Researcher: The target is an XRE family transcriptional regulator from Micrococcales.

Target sequence: MDHINTKQISDKVASAIARNDRSLASVAEAVGIPKTTFNRKINGRTDFYMGELIAIAVALGVGLDEFVPDNVPMHVRAAA

Starting nanobody, numbered sequentially along the chain: QVQLVESGGGSVQAGGSLRLSCAASGQISSIRVMGWFRQAPGKEREGVAALFRSIGDAYYADSVKGRFTVSLDNAKNTVYLQMNSLKPEDTALYYCAAAININDNLFSVAAYDYWGQGTQVTVSA

Predicted complex (target, then binder):
Amino acid sequence: MDHINTKQISDKVASAIARNDRSLASVAEAVGIPKTTFNRKINGRTDFYMGELIAIAVALGVGLDEFVPDNVPMHVRAAA
Amino acid sequence: QVQLVESGGGSVQAGGSLRLSCAASGQISSIRVMGWFRQAPGKEREGVAALFRSIGDAYYADSVKGRFTVSLDNAKNTVYLQMNSLKPEDTALYYCAAAININDNLFSVAAYDYWGQGTQVTVSA
Repeated sequence: MDHINTKQISDKVASAIARNDRSLASVAEAVGIPKTTFNRKINGRTDFYMGELIAIAVALGVGLDEFVPDNVPMHVRAAA
Repeated sequence: QVQLVESGGGSVQAGGSLRLSCAASGQISSIRVMGWFRQAPGKEREGVAALFRSIGDAYYADSVKGRFTVSLDNAKNTVYLQMNSLKPEDTALYYCAAAININDNLFSVAAYDYWGQGTQVTVSA
């Protein structure tokens, strides 16, 4: 089984934040994640929890599928 | 260590096109983001475009959207800035930059760890 690339998830989160003209700091504050913890997760040092990804998607007004790595099958992307 | 070398600058009339190149060498596997900045005389260095290396997503300053395109050639470790419909306001020294960590603002100079020496773009009316 191929592992999920957590850095690609982190890159997609960072990309979505930039695409929505937000700062990392403002999103971290909006979702209640300390700035230092958020920076660690964005840089792939630790993984985002599913609840955190959902909260970020809500804060940005985007679908959760935005954070799913490119190598994930379409049926999984659609359920996200 | 990462070294960045820009090329492709020059003079062109308004409405023309130029393609800038930025060749990266050294420990390039650590690079998360490639960026293009520019600095006109008497102005601060401003972000123009950024590209997330692993996913290929690109972002543009409002002043260049629809006219500039950033792309990556992984085989050559080279990022390009295609500049179309150039205006005199685009005249500046253009810099390539690379970041090994993602920080707050992709168009902030402080977000980038490595810099090229720049290539001049001059657009005449």

Modeller: Nothing here is measured in a lab; every structure and outcome is a computed prediction.

Researcher: What does p.Phe52Asn+p.Ile55His do in the nanobody's CDR2?

Modeller: It underperforms the starting design in silico by a wide margin. Originally, Phe52 rests on the target's Ala14 and Ser15, and Ile55 on its Gln8, Asp11 and Lys12. The variant has no reliable pose, perhaps because polar replacements cover this helix poorly.

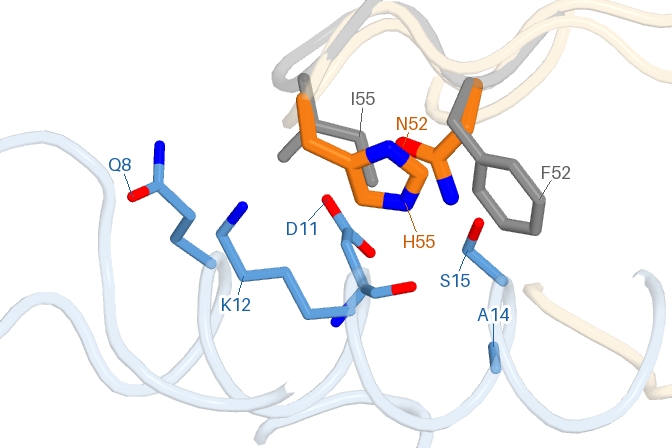
p.Phe52Asn+p.Ile55His overlaid on the earlier pose near target Gln8, Asp11, Lys12, Ala14 and Ser15, with old side chains gray, new ones orange and target residues blue. Dashes in these pictures mark polar contacts in a single prediction; the discussion ignores those that don't recur across predictions.

Researcher: And p.Phe52Leu+p.Ile102Arg?

Modeller: This variant badly underperforms in silico, with no convincing placement. Ile102, in CDR3, normally touches the target's Ala14 and Ile42. A charge may suit that nonpolar patch poorly, but losing the Phe52 ring could also be responsible.

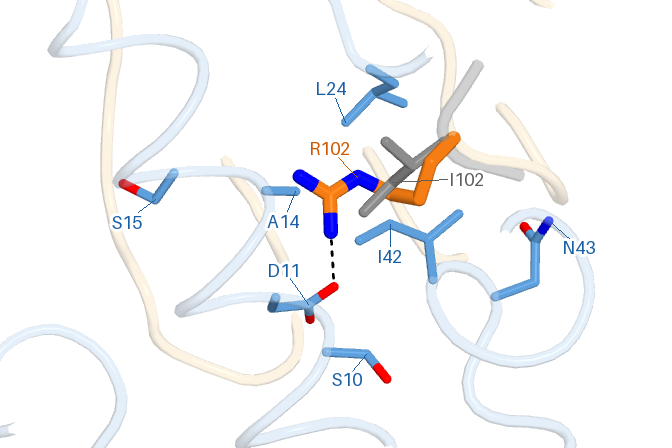
p.Ile102Arg near target Ala14, Ile42 and Asn43.

Researcher: What about p.Asn101His+p.Ile102Gly?

Modeller: It underperforms in silico, and its pose is uncertain. Asn101 ordinarily lies against the target's Asn43 and hydrogen-bonds to its Arg45. Histidine may disturb that fit, while glycine removes the neighboring hydrophobic side chain and probably loosens the loop.

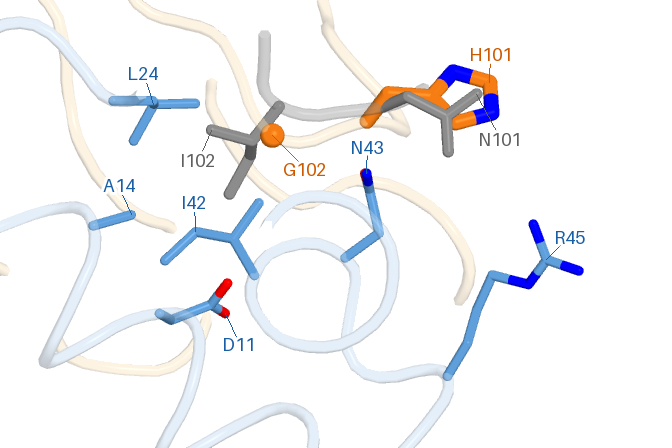
p.Asn101His+p.Ile102Gly near target Ala14, Ile42, Asn43 and Arg45.

Researcher: How does p.Ile102Tyr+p.Asp104Ser fare?

Modeller: It roughly matches the starting design in silico. Tyr102 trades the target's Ile42 for Leu24, keeping the Ala14 contact and its backbone bond to Asn43. Ser104 loses aspartate's hydrogen bonds to the backbone of target Leu24 and Ala25, while the binder's Asn103 gains one to Asn43. These changes may cancel out.

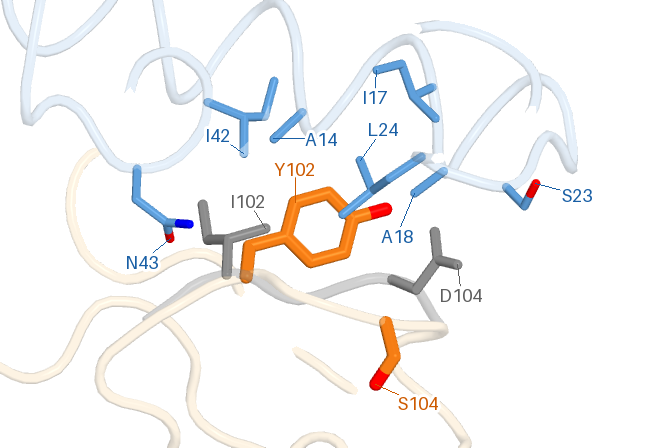
p.Ile102Tyr+p.Asp104Ser near target Ala14, Ser23, Leu24 and Asn43.

Researcher: What happens with p.Arg32Lys+p.Ile102Leu?

Modeller: The variant outperforms in silico and becomes the current lead. In CDR1, Lys32 preserves arginine's salt bridge to the target's Asp11 and hydrogen bond to its Ile42 backbone. Leu102 moves from target Ala14 and Ile42 onto Leu24, which the binder's Asp104 releases, and Asn103 bonds to target Asn43. Similar chemistry in different shapes may fit better, though neither mutation can take the credit alone.

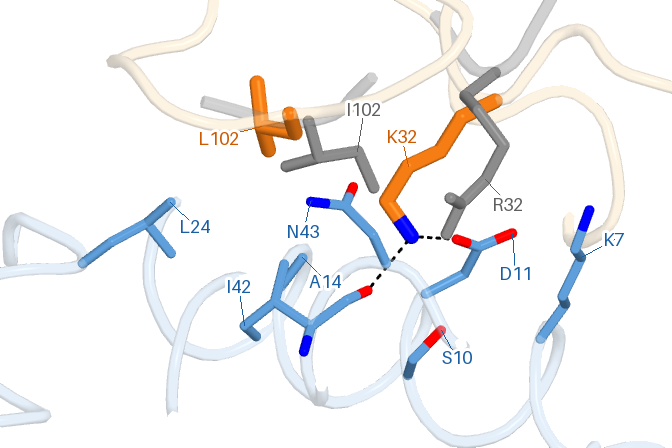
p.Arg32Lys+p.Ile102Leu near target Asp11, Leu24, Ile42 and Asn43.

Researcher: And p.Tyr59Trp+p.Asn103Tyr?

Modeller: Against the current lead, it underperforms in silico. Tyr59, in CDR2, sits on the target's Ala18, whereas tryptophan leans on Ser15 and Arg19. Tyr103 reaches target Asn39 but gives up the hydrogen bond to Asn43. The larger rings apparently don't repay what they displace.

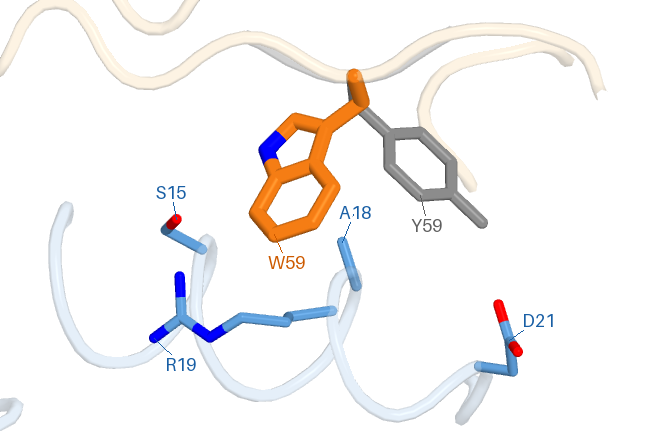
p.Tyr59Trp near target Ser15, Ala18 and Arg19.

Researcher: What does p.Ala58Pro+p.Asn101Asp give?

Modeller: A new current lead, since it outperforms in silico. Asp101 stays against the target's Asn43 and turns the hydrogen bond with Arg45 into a salt bridge, adding a complementary charge with little change in shape. Binder position 58 has no lasting target contact either way, but proline might help by stiffening CDR2.

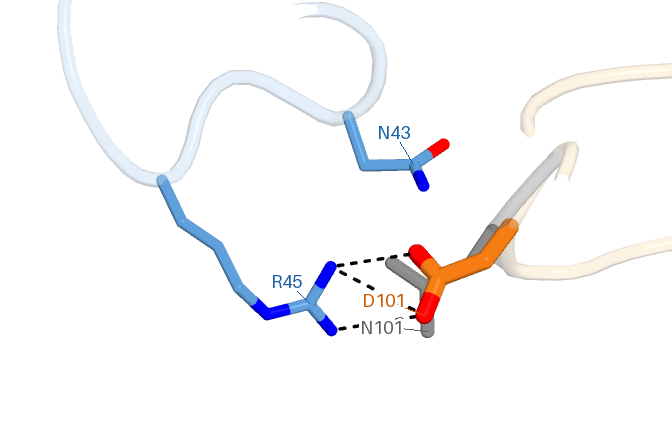
p.Asn101Asp near target Asn43 and Arg45.

Researcher: How about p.Met34Ile+p.Ile55Val?

Modeller: This pair outperforms in silico and is carried forward into the current lead. Val55 covers the same target residues as isoleucine, Gln8, Asp11 and Lys12, and the binder's Ser54 adds a backbone hydrogen bond to Asp11. The smaller side chain may let CDR2 settle closer. Position 34, in CDR1, has no persistent target contact before or after, so any contribution is probably indirect.

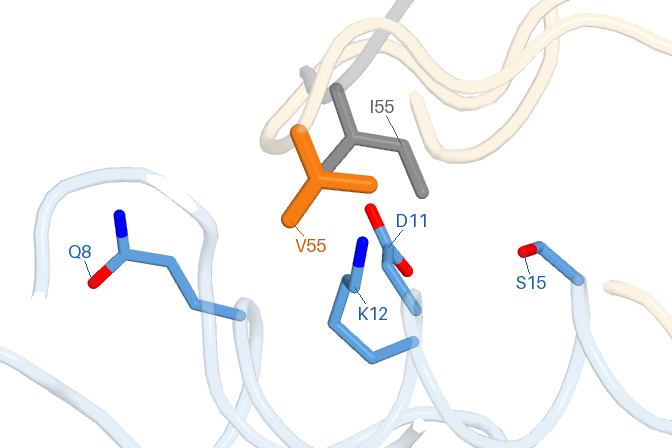
p.Ile55Val near target Gln8, Asp11 and Lys12.

Researcher: And p.Arg53Gly+p.Leu106Arg?

Modeller: It underperforms heavily in silico. Binder position 53 only grazes the target's Asp11 in either form. Leu106 just brushes target Ala18, while arginine presses against it and bonds to the Arg22 backbone. However, the binder's Phe52 loses target Asp11, and Asn103 loses Asn43. Glycine may slacken CDR2, or arginine may pull the interface askew.

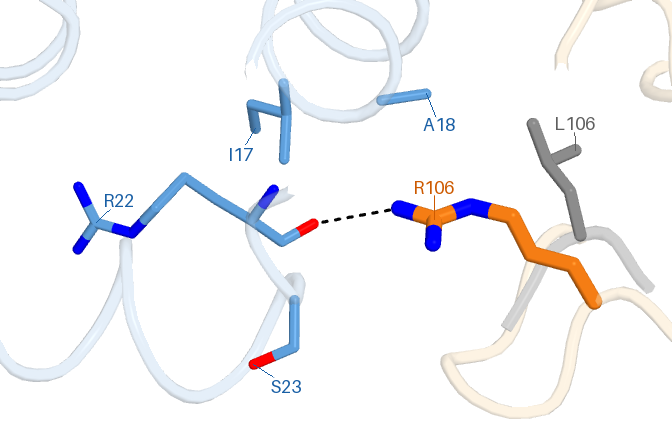
p.Leu106Arg near target Ala18 and Arg22.

Researcher: What comes of p.Lys32Arg+p.Asp101Thr?

Modeller: In silico, it underperforms by a long way. Arg32 keeps the salt bridge to the target's Asp11, but drops lysine's hydrogen bond to Ser10 and approaches the positive Lys7. Thr101 loses the salt bridge to target Arg45 and scarcely reaches Asn43. Both mutations plausibly worsen the charge match.

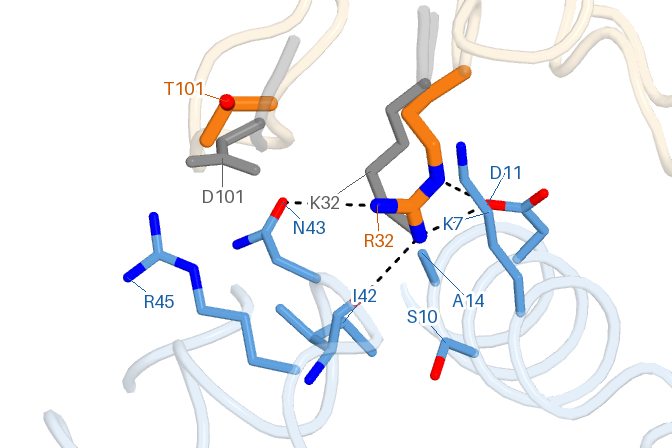
p.Lys32Arg+p.Asp101Thr near target Lys7, Ser10, Asp11, Asn43 and Arg45.

Researcher: And p.Phe52Ser+p.Tyr59Ala?

Modeller: The variant severely underperforms in silico and lacks a dependable pose. In the current lead, Phe52 covers the target's Asp11, Ala14 and Ser15, and Tyr59 its Ala18. Small side chains would likely leave that helix face bare.

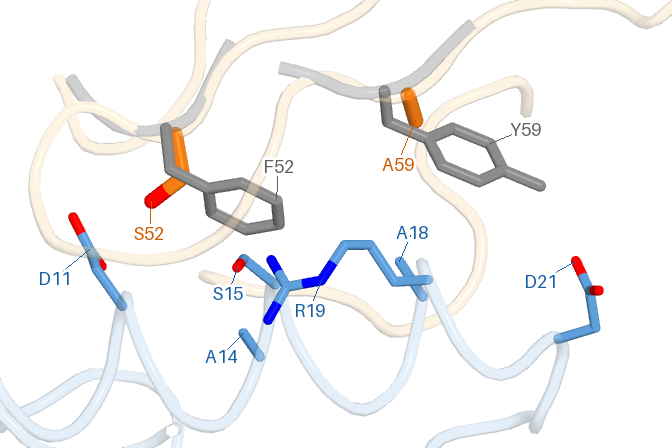
p.Phe52Ser+p.Tyr59Ala overlaid on the earlier pose near target Asp11, Ala14, Ser15 and Ala18.

Researcher: What about p.Asp57Tyr+p.Asp104Phe?

Modeller: It greatly underperforms in silico, with no clear docking position. Asp57, in CDR2, forms salt bridges with the target's Lys12 and Arg19 and a hydrogen bond with Ser15. Tyrosine cannot supply that charge. Asp104 hardly touches the target, making position 57 the likelier cause.

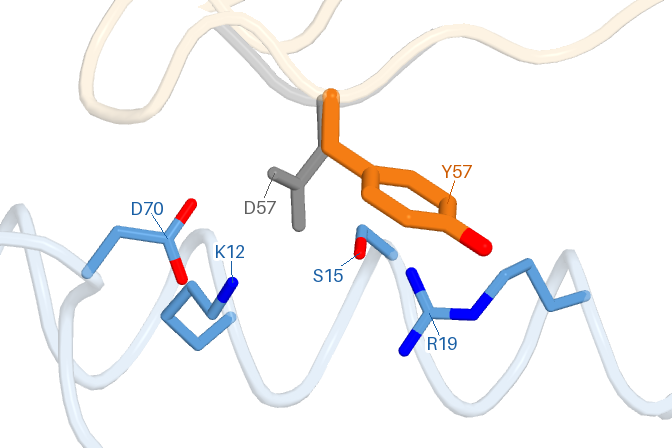
p.Asp57Tyr overlaid on the earlier pose near target Lys12, Ser15 and Arg19.

Researcher: How does p.Ser54Leu+p.Val55Trp compare?

Modeller: It underperforms sharply in silico, and no trustworthy pose emerges. Leucine lacks the hydroxyl with which Ser54 bonds to the target's Asp11, and tryptophan may be too bulky for valine's place against Gln8, Asp11 and Lys12.

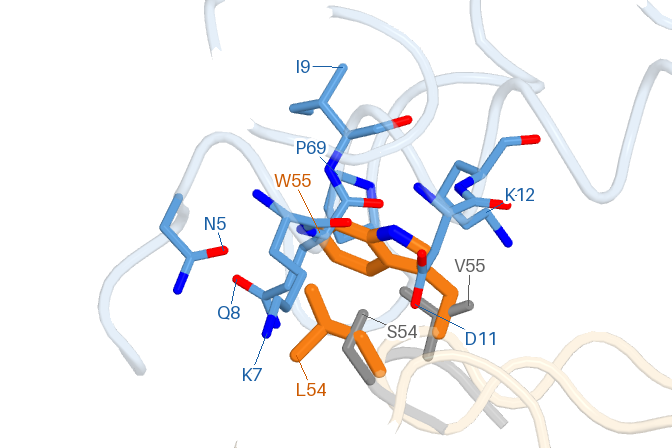
p.Ser54Leu+p.Val55Trp overlaid on the earlier pose near target Gln8, Asp11 and Lys12.

Researcher: And p.Phe52Arg+p.Leu106Glu?

Modeller: These mutations drastically underperform in silico, leaving the pose unresolved. They put charges where Phe52 meets the target's Ala14 and Leu106 skims its Ala18. Burying charge against alanines is probably costly.

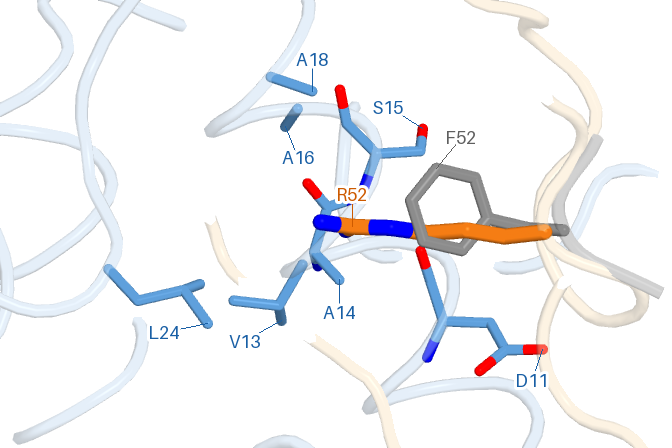
p.Phe52Arg overlaid on the earlier pose near target Asp11, Ala14 and Ser15.

Researcher: What does p.Asp101Met+p.Leu102Thr do?

Modeller: By a large margin, it underperforms in silico. Met101 still touches the target's Asn43 but cannot pair with Arg45. Thr102 keeps the backbone bond to Asn43 but loses Leu24. The binder's Asp104 regains target Leu24, which apparently cannot replace the missing salt bridge and hydrophobic contact.

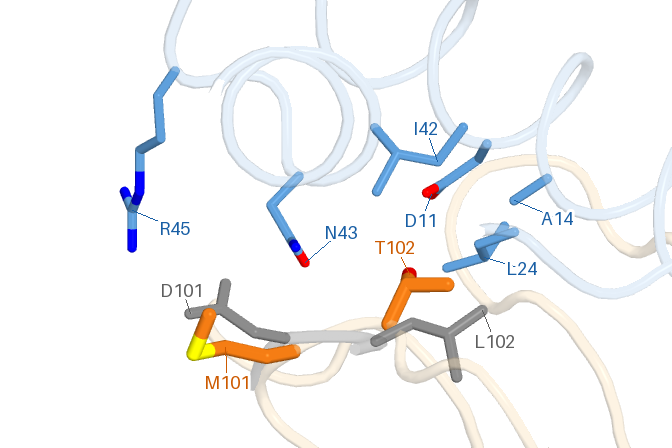
p.Asp101Met+p.Leu102Thr near target Leu24, Asn43 and Arg45.

Researcher: And p.Asp57Arg+p.Leu106Asn?

Modeller: It markedly underperforms in silico, falling far behind the current lead. Arg57 abandons the target's Lys12 and Arg19, which would presumably repel it, for a salt bridge with Asp21. The pose shifts, and the binder's Lys32 loses target Ile42 and Asn43. Asn106 makes no lasting contact.

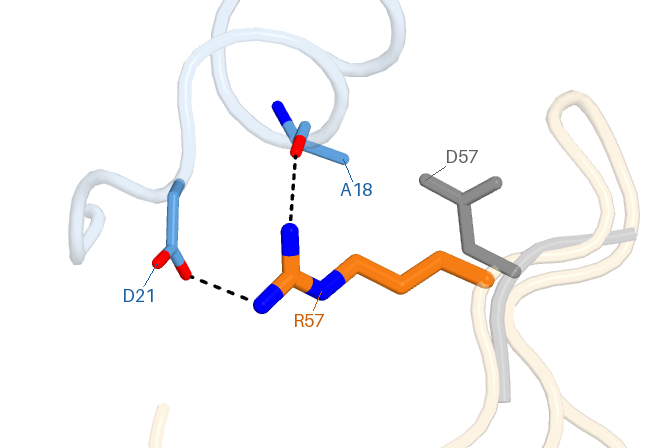
p.Asp57Arg near target Ala18 and Asp21, with the old binder laid onto the new pose.

Researcher: What about p.Lys32Arg+p.Leu102Ile?

Modeller: Restoring these starting residues gives a variant that underperforms substantially in silico. Arg32 again approaches the target's Lys7 and loses Ser10, while Ile102 returns from target Leu24 to Ala14 and Ile42. The binder's Phe52 and the Ser54 backbone both lose target Asp11. This supports the lysine and leucine as a pair, without separating their effects.

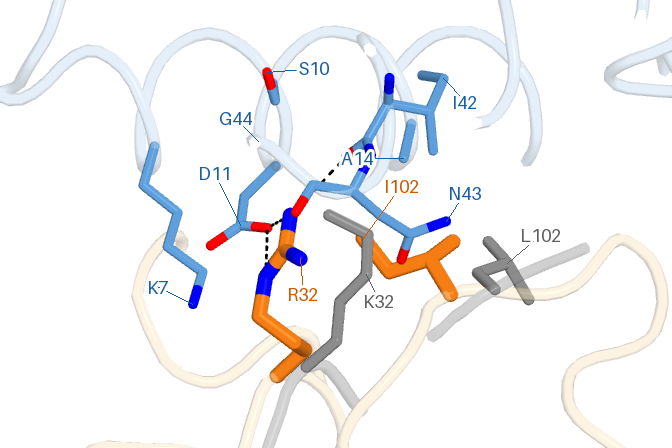
p.Lys32Arg+p.Leu102Ile near target Lys7, Asp11, Ala14, Ile42 and Asn43.

Researcher: Which design is best overall?

Modeller: The current lead, carrying p.Arg32Lys+p.Met34Ile+p.Ile55Val+p.Ala58Pro+p.Asn101Asp+p.Ile102Leu. It far outperforms the starting design in silico, with a confidently predicted interface.

Final sequence: QVQLVESGGGSVQAGGSLRLSCAASGQISSIKVIGWFRQAPGKEREGVAALFRSVGDPYYADSVKGRFTVSLDNAKNTVYLQMNSLKPEDTALYYCAAAIDLNDNLFSVAAYDYWGQGTQVTVSA

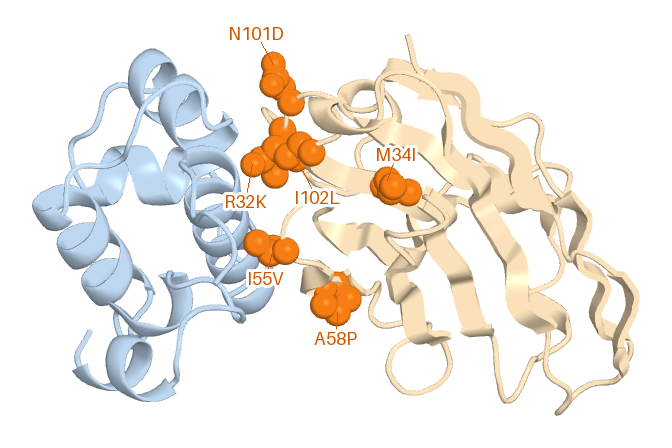
The final complex, with target pale blue, binder pale orange and side chains that differ from the start as orange spheres.

Researcher: What does this target want from a binder?

Modeller: The predictions favor close coverage of the target helix from Gln8 to Arg19: aromatic binder residues at 52 and 59 over its alanines, a compact hydrophobic valine at 55, and a small hydrogen-bonding serine at 54 beside target Asp11.

They also favor matched charges, with binder Lys32 at target Asp11, Asp57 between target Lys12 and Arg19, and Asp101 at target Arg45. In CDR3, Leu102 supplies a hydrophobic contact with target Leu24, and Asn103 a hydrogen bond to target Asn43.

Because the mutations come in pairs, individual preferences remain inferences. Still, the predictions argue against replacing Phe52, adding bulk at 54 and 55, removing the negative charge at 57 or 101, or putting a small or charged residue at 102. In these models, an extra contact at the edge does not make up for disturbing the center.